A phenylalanine on a β-strand stood out at the binding site of the chromophore lyase CpcS/CpeS from Oscillatoriales, offering its aromatic ring to a 72-residue minibinder. All structures and binding outcomes described here were predicted computationally, and none was measured in an experiment.

Target sequence: MDIIEFFQHSAGKWFSQRTCQDLPGVKSVAGTTDLWLDALSSEDPEAIALCQEYGIDPAEALAGVRIRWENKPIDLEPKQSGSTVLVAISNGSQPTEGRLLRKSTTSDELPIQSRYIIGSDDVVTFIAESEDLYEEERIWYASDNLRLRTHVVKRSDGFSLASFYSEIRMGGTPKPS

Starting binder sequence: SDDNDEGLSPEERENNRRIRAAMRNLYRLAMRLKREGSAGSRFIVRGIIQTFREFRDRGSHLADRLLRRVLQ

In silico complex, binder last:
């Protein structure tokens, strides 16, 4: 599986359940999110715009995904929602690794180095690094309609956060031939 | 009793069958991880329990049954 196939397979509507805890595990929080993922070709205007924002030639883009999300309200708190775009960039030498662009509002932070790795076991790993922050997200499909994710955040002050997600496809399943 | 698909379109019924299959796969994972018993496994099992709680709260009888079995 390559990153283009991974993004295409991710398309659809998902129900995402997250459990999150700090390490050493003192606090634990759970939540749910509705996700809408749209696969983007490298020629999609949003993929091109993201490449231009990073100063990267759009011809180097392989594929992207638009992610829209809505959190379940907790008690009387308002629903939170948002969207982002990811674009995978060829590194030219390895078909299973490359740079990952993410749509962001931050402009004056240190550069965040984001990349993807596709293992021989088809586990996709996203890694984001900055001076003060390390994030690792691992994603794999237990079946076509069930995907699992783990997410670890480590900060330079020693704080760590681990999350587990189970995500069930609610619609938009690719049709077999 | 059991969840039913009464009044649903054929496409909706197929989606519900797929969702139920995904929940059963998740249950099998949870039971394997309970047998392993590591700290990492227990953390993941707690997450799976929350998934079943959310589907139970949305009216899934299957999720309710799977939740009860996992908590056993």
């Amino acid at each position: 599986m390559d990153i283009i196939e991974f993004f295409q397979h991710s398309a659809g509507k998902w129900f995402s359940q997250r459990t999150c805890q700090d390490l050493p595990g003192v606090k634990s929080v759970a939540g749910t999110t509705d996700l809408w993922l749209d696969a983007l070709s490298s020629e999609d205007p949003e993929a091109i715009a993201l490449c231009q924002e990073y100063g990267i030639d759009p011809a180097e883009a392989l594929a992207g995904v638009r992610i829209r999300w809505e959190n379940k309200p907790i008690d009387l708190e308002p629903k939170q929602s948002g969207s982002t775009v990811l674009v995978a960039i060829s590194n030219g030498s390895q078909p299973t690794e490359g740079r990952l662009l993410r749509k962001s509002t931050t402009s004056d932070e240190l550069p965040i180095q984001s990349r993807y790795i596709i293992g021989s076991d088809d586990v996709v790993t996203f890694i984001a690094e900055s001076e003060d922050l390390y994030e690792e997200e691992r994603i794999w499909y237990a079946s076509d309609n069930l995907r699992l994710r783990t997410h670890v955040v480590k900060r330079s002050d020693g704080f760590s956060l681990a999350s587990f997600y189970s995500e069930i496809r609610m619609g938009g399943t690719p049709k077999p031939s | 009793s059991d969840d039913n698909d009464e009044g649903l379109s054929p496409e909706e019924r197929e989606n519900n069958r797929r969702i139920r299959a995904a929940m059963r796969n998740l249950y099998r994972l949870a039971m394997r991880l309970k047998r392993e018993g590591s700290a990492g496994s227990r953390f993941i099992v707690r997450g799976i329990i929350q998934t079943f709680r959310e589907f139970r709260d949305r009216g899934s009888h299957l999720a309710d049954r799977l939740l009860r079995r996992v908590l056993q």

That phenylalanine, the target's Phe164, lay under the binder's second helix, which also reached the target's Phe15, Gln17 and Gln21. The first helix ran across the target's Leu146, Ile168 and Met170. Each mutant was built on the current lead, the best design up to that point, beginning with the starting binder.

## Ile48 to Arg

Ile48, in the binder's second helix, rested against the target's Phe164 and was changed to Arg. The predicted effect was strongly negative. No reliable binding pose emerged, probably because a long, charged side chain could not be buried against the ring.

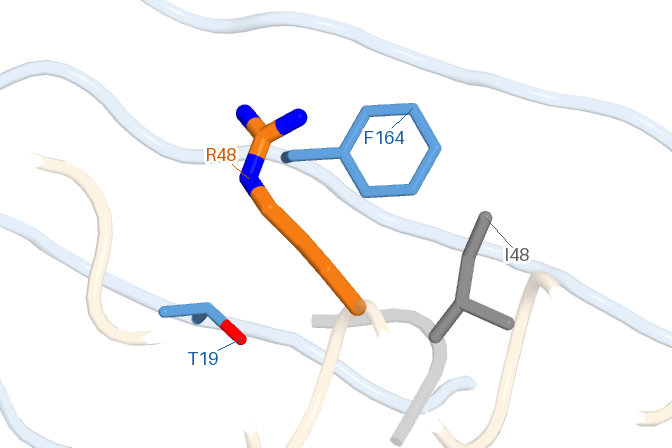
Ile48 to Arg beside the target's Thr19 and Phe164, with the old side chain gray, the new one orange and target residues blue. These views use one predicted model apiece and draw its polar contacts as dashes; a bond that most other predictions lack is treated as absent in the text.

## Leu26 to Ser

In the first helix, Leu26 to Ser replaced a side chain that lay on the target's Leu146 and Ser166. The result was a large predicted loss, and the binder could not be placed with confidence. Small, polar serine likely left a hydrophobic patch uncovered.

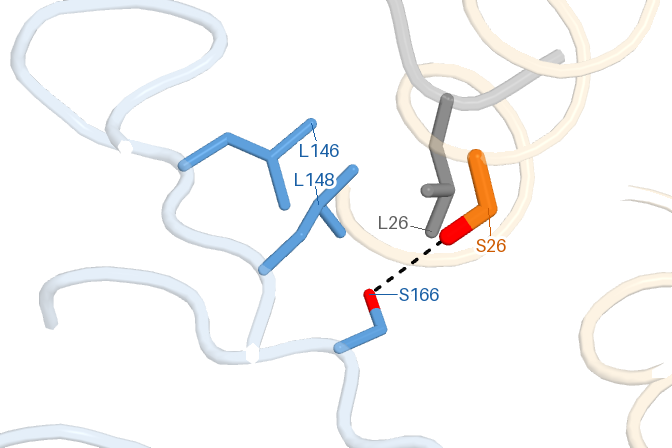
Leu26 to Ser, with the target's Leu146, Leu148 and Ser166.

## Leu29 to Val, Phe43 to Leu, Thr51 to Ile

This mutant combined Leu29 to Val, Phe43 to Leu and Thr51 to Ile. On the target, Leu29 had grazed Leu148, Phe43 had covered Thr19, Gln21 and Ala162 through Phe164, and Thr51 had touched Gln17 and hydrogen-bonded to Ser166. The mutant was expected to be a much weaker binder, with no dependable pose. Losing the broad ring was a plausible cause, though no substitution was isolated.

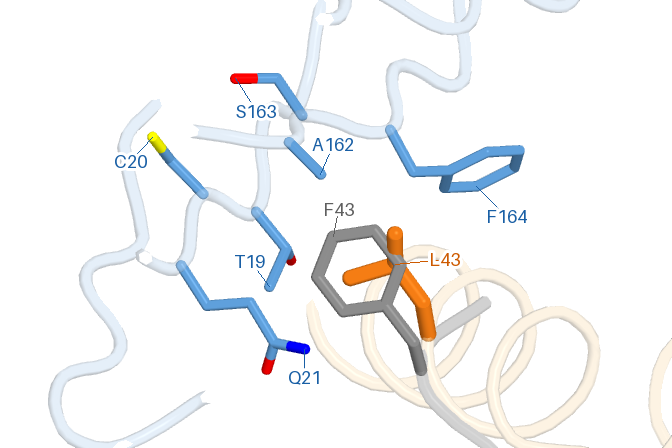
Phe43 to Leu, overlaid on the earlier pose, with the target's Thr19, Gln21 and Ala162 through Phe164.

## Phe43 to Glu

Phe43 to Glu altered only that second-helix ring, which spanned the target strands carrying Gln21 and Phe164. A large predicted loss followed, leaving the pose uncertain. A carboxylate was presumably a poor replacement for a flat, nonpolar surface.

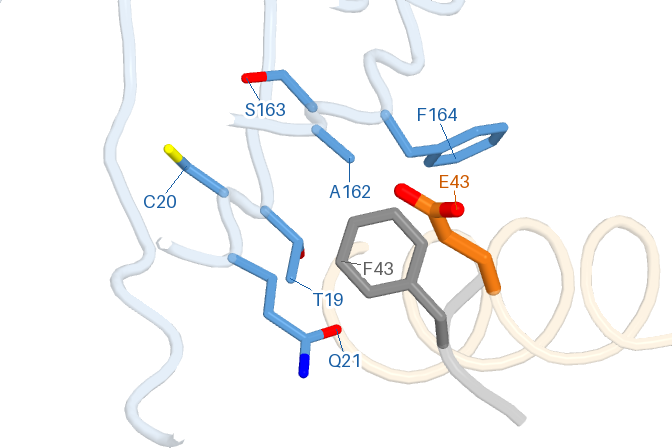
Phe43 to Glu among the target's Thr19, Gln21, Ala162 and Phe164.

## Gly47 to Leu

Gly47 to Leu added a side chain where the second helix skimmed the target's Gln17, Thr19 and Phe164. The predicted effect was sharply negative, and no convincing complex formed. Glycine probably let the helix approach the sheet more closely than leucine could.

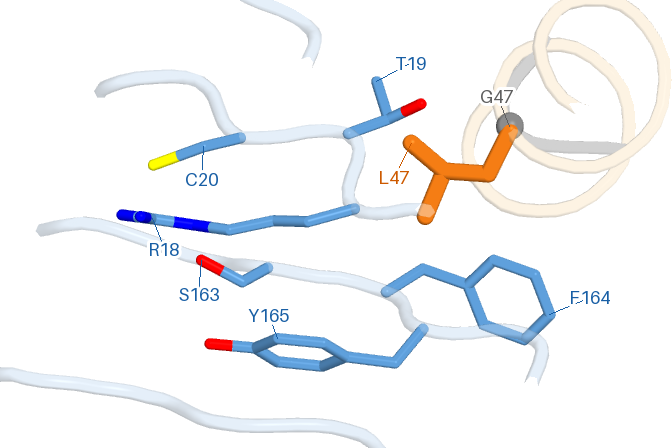
Gly47 to Leu, overlaid on the earlier pose, near the target's Thr19 and Phe164.

## Leu29 to Ile

The binder's Leu29, in light contact with the target's Leu148, was changed to Ile. This brought a large predicted gain, and the mutant became the current lead. Ile29 brushed the target's Ala142, Leu146 and Leu148, while the binder's Asn25 gained contact with Leu146 and a hydrogen bond to the Ala142 backbone. The different branching may have seated the first helix better, although such light contacts only partly explained the size of the gain.

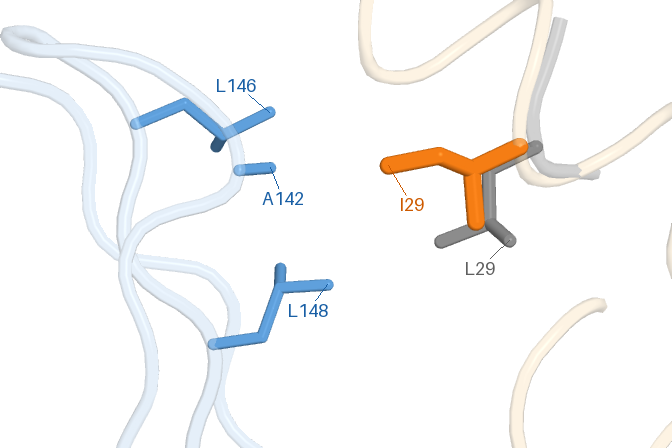
Leu29 to Ile, with the target's Ala142, Leu146 and Leu148.

## Phe43 to Arg

With Ile29 in place, Phe43 to Arg replaced the ring lying over the target's Gln21 and Phe164. The predicted loss was large. Arg43 only grazed the target's Ala162, the pose shifted, and the binder lost both the new Asn25 contacts and the hydrogen bond from its Arg46 to the target's Gln21. Neither charge seemed able to stand in for the ring.

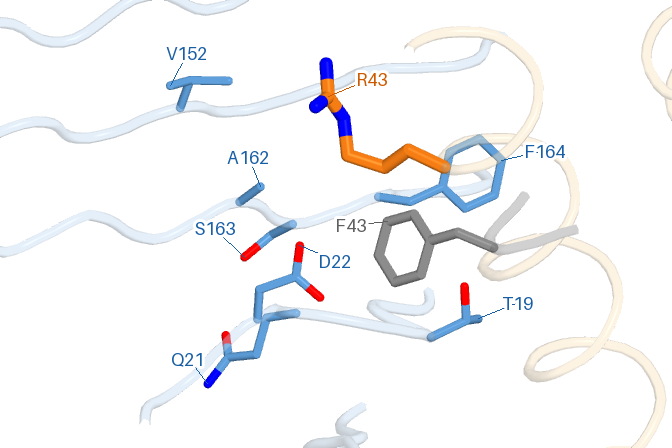
Phe43 to Arg, with the target's Thr19, Gln21, Ala162 and Phe164.

## Glu54 to Asn

Glu54 to Asn changed a second-helix residue that touched the target's Phe15 and Thr32 and formed a salt bridge with its Lys72. The predicted effect was positive, and Asn54 joined Ile29 in the current lead. Asn54 hydrogen-bonded to the target's Gln17, which lost contact with the binder's Gln50 and Thr51, and the binder's Arg18 gained a hydrogen bond to the target's Arg169 backbone. A short, neutral amide may have suited this spot better, since exposed salt bridges often contribute little.

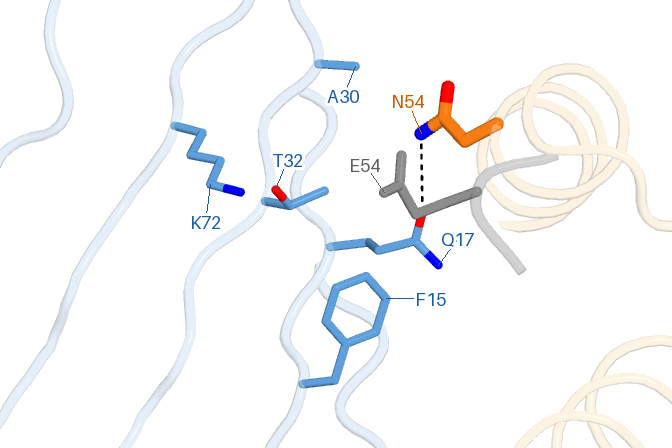
Glu54 to Asn, with the target's Phe15, Gln17, Thr32 and Lys72.

## Asn15 to Ser, Phe43 to Asp, Arg58 to Leu

Asn15 to Ser, Phe43 to Asp and Arg58 to Leu came together. Asn15 had touched the target's Met170 and hydrogen-bonded to its Gly171 backbone, Phe43 had covered the patch around its Phe164, and Arg58 had skimmed its Phe15. A much weaker binder was expected, and no pose was trustworthy. Asp43 was the likeliest cause, given the earlier charged replacements there, but the others may have contributed.

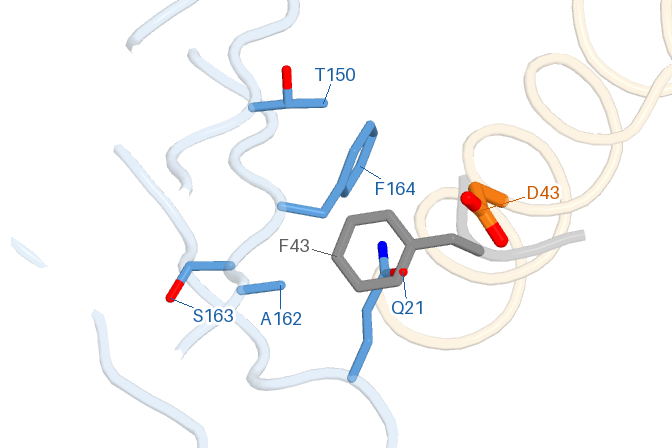
Phe43 to Asp, with the target's Gln21, Thr150, Ala162 and Phe164.

## Ile19 to Trp

Ile19 to Trp enlarged a first-helix residue that leaned on the target's Met170. The predicted effect was neutral, so Ile19 stayed. Trp19 met the target's Ile168 instead, while the binder's Phe55 lost that contact and its Asn54 lost the hydrogen bond to the target's Gln17. New and lost contacts apparently balanced.

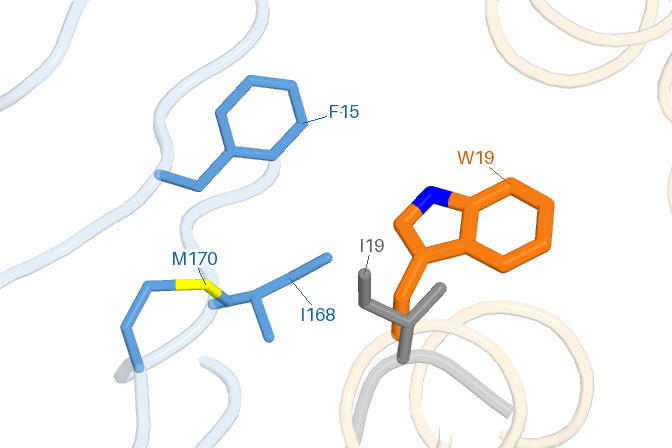
Ile19 to Trp, with the target's Phe15, Ile168 and Met170.

## Arg18 to Asp

The binder's Arg18 was changed to Asp. It had touched the target's Met170 and hydrogen-bonded to the backbone of its Arg169, close to that residue's like charge. The predicted effect was strongly negative. Asp18 made only glancing contacts with the target's Ile168, Arg169, Gly171 and Gly172, suggesting that arginine's reach and hydrogen bonding outweighed any repulsion.

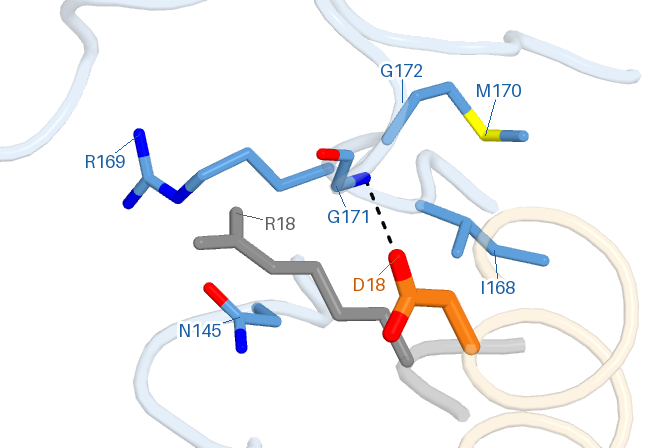
Arg18 to Asp, with the target's Asn145 and Ile168 through Gly172.

## Glu11 to Asp, Asn15 to Tyr, Gly47 to Pro

The next mutant carried Glu11 to Asp, Asn15 to Tyr and Gly47 to Pro. Glu11 and Asn15 had engaged the target loop from Met170 to Gly172, and Gly47 had brushed the target's Thr19 and Phe164. The predicted loss was large, with no reliable placement of the binder. Proline may have distorted the second helix and crowded the sheet, though its share could not be separated.

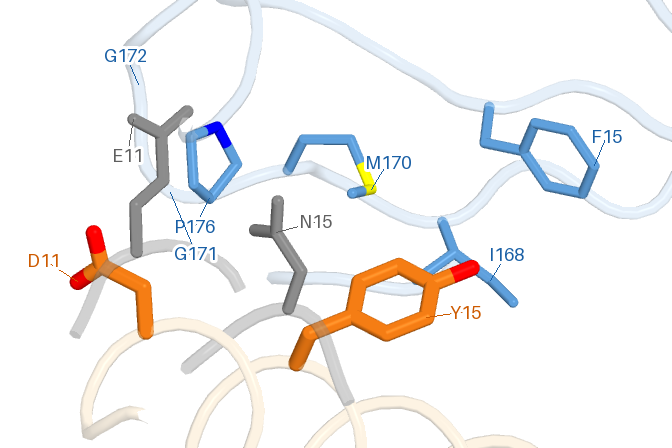
Asn15 to Tyr and Glu11 to Asp, with the target's Met170, Gly171 and Gly172.

## Arg18, Ile44 and Thr51 to Leu

The binder's Arg18, Ile44 and Thr51 were each changed to Leu. On the target, Arg18 had engaged Arg169 and Met170, Ile44 had lain against Trp140 and Phe164, and Thr51 had grazed Gln17, Phe164 and Ser166. This mutant was expected to be a weaker binder. Leu44 kept the same partners and Leu51 packed more closely, but Leu18 retained only Met170. The missing backbone hydrogen bond was one possible reason.

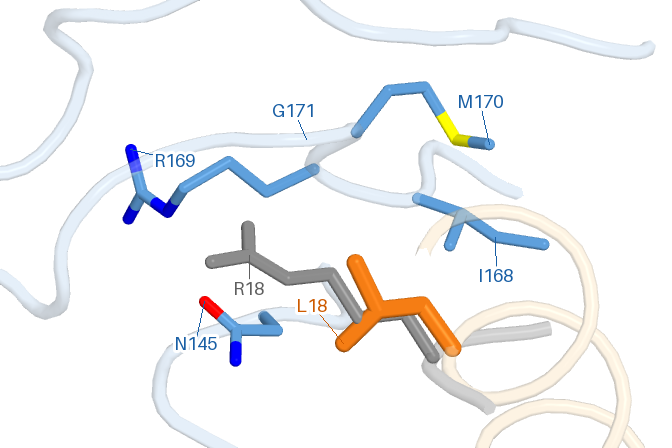
Arg18 to Leu, with the target's Asn145, Arg169 and Met170.

## Asn25 to Ile, Thr51 to Val, Arg58 to Leu

Asn25 to Ile, Thr51 to Val and Arg58 to Leu each replaced a polar side chain. Asn25 had rested on the target's Leu146, Thr51 had lightly met its Gln17, Phe164 and Ser166, and Arg58 had skimmed its Phe15. The outcome was a predicted gain, and all three entered the current lead.

Ile25 stayed on Leu146, Val51 settled against Gln17, and Leu58 made no lasting contact. The binder's Leu26 and Ile44 also gained contact with the target's Leu148 and Thr150, respectively. Better nonpolar packing was a reasonable explanation, but no single substitution could be credited.

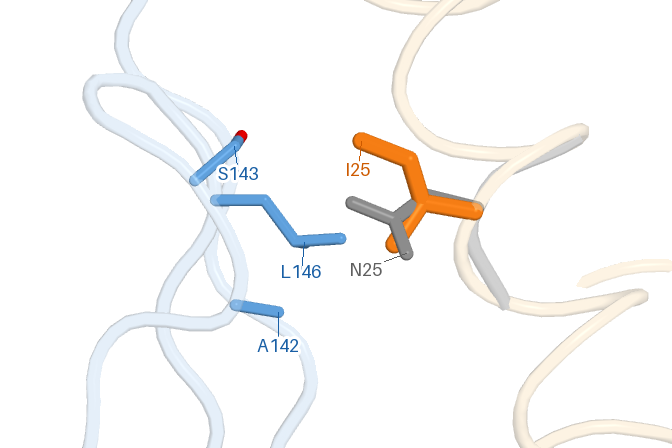
Asn25 to Ile, with the target's Ala142, Ser143 and Leu146.

## Asn54 to Lys

Asn54 to Lys replaced the amide that hydrogen-bonded to the target's Gln17. Predicted binding was essentially unchanged, and Asn54 was retained. Lys54 lay against Gln17 without that bond, so the earlier gain here may have owed more to removing glutamate than to the bond itself.

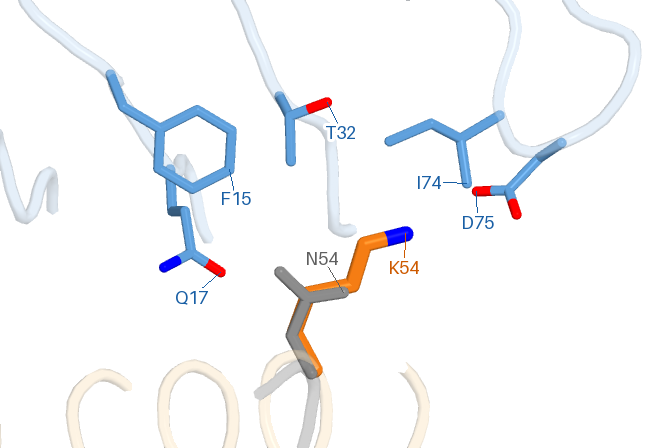
Asn54 to Lys, with the target's Phe15, Gln17 and Thr32.

## Arg18 to Pro, Leu26 to Met, Val51 to Leu

Arg18 to Pro was combined with Leu26 to Met and Val51 to Leu. On the target, Arg18 had hydrogen-bonded to the Arg169 and Met170 backbone, Leu26 had covered Leu146 and Leu148, and Val51 had touched Gln17. The predicted effect was strongly negative, and no credible pose remained. Proline could not make arginine's bonds and likely strained the first helix, though the other substitutions may also have mattered.

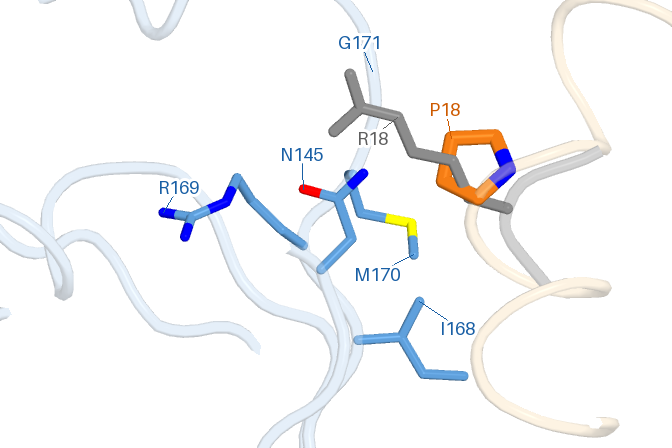
Arg18 to Pro, overlaid on the earlier pose, with the target's Asn145, Arg169 and Met170.

## Ile25 to Val

Ile25 to Val shortened the side chain resting on the target's Leu146. There was no clear predicted gain or loss, so Ile25 remained. Val25 touched the target's Ala142 and Leu146, and either branched residue seemed adequate.

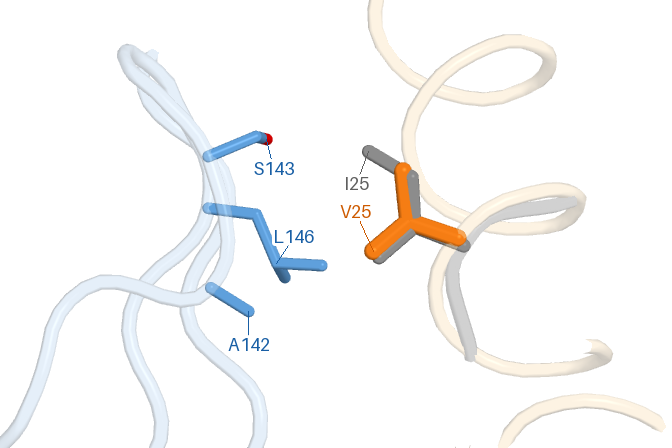
Ile25 to Val, with the target's Ala142, Ser143 and Leu146.

## What the predictions favored

The best design carried Asn25 to Ile, Leu29 to Ile, Thr51 to Val, Glu54 to Asn and Arg58 to Leu. Its interface was modelled with confidence, and it was expected to be a much stronger binder than the starting design.

Final binder sequence: SDDNDEGLSPEERENNRRIRAAMRILYRIAMRLKREGSAGSRFIVRGIIQVFRNFRDLGSHLADRLLRRVLQ

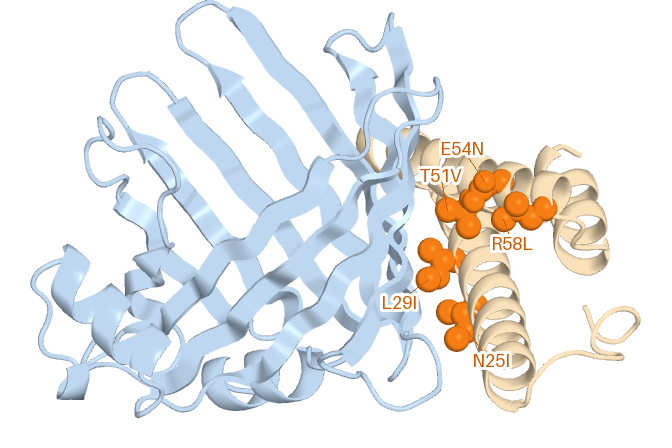
The final complex, with the target pale blue, the binder pale orange and side chains that differ from the start as orange spheres.

The predictions favored a second helix with a nonpolar face over the target's Phe164: an aromatic ring at binder position 43, aliphatic residues at 44 and 48, and glycine at 47. Near the target's Gln17, they accepted Val at 51 and preferred Asn to Glu at 54, where Lys did about as well as Asn.

On the first helix, they favored Leu26 and Ile29, with Ile or Val at 25, over the patch formed by the target's Leu146 and Leu148, and a long Arg18 reaching the target backbone at Arg169. The changes to avoid were charge at binder position 43, Arg at 48, a small polar residue at 26, bulk at 47, Asp at 18 and, less certainly, proline within either helix.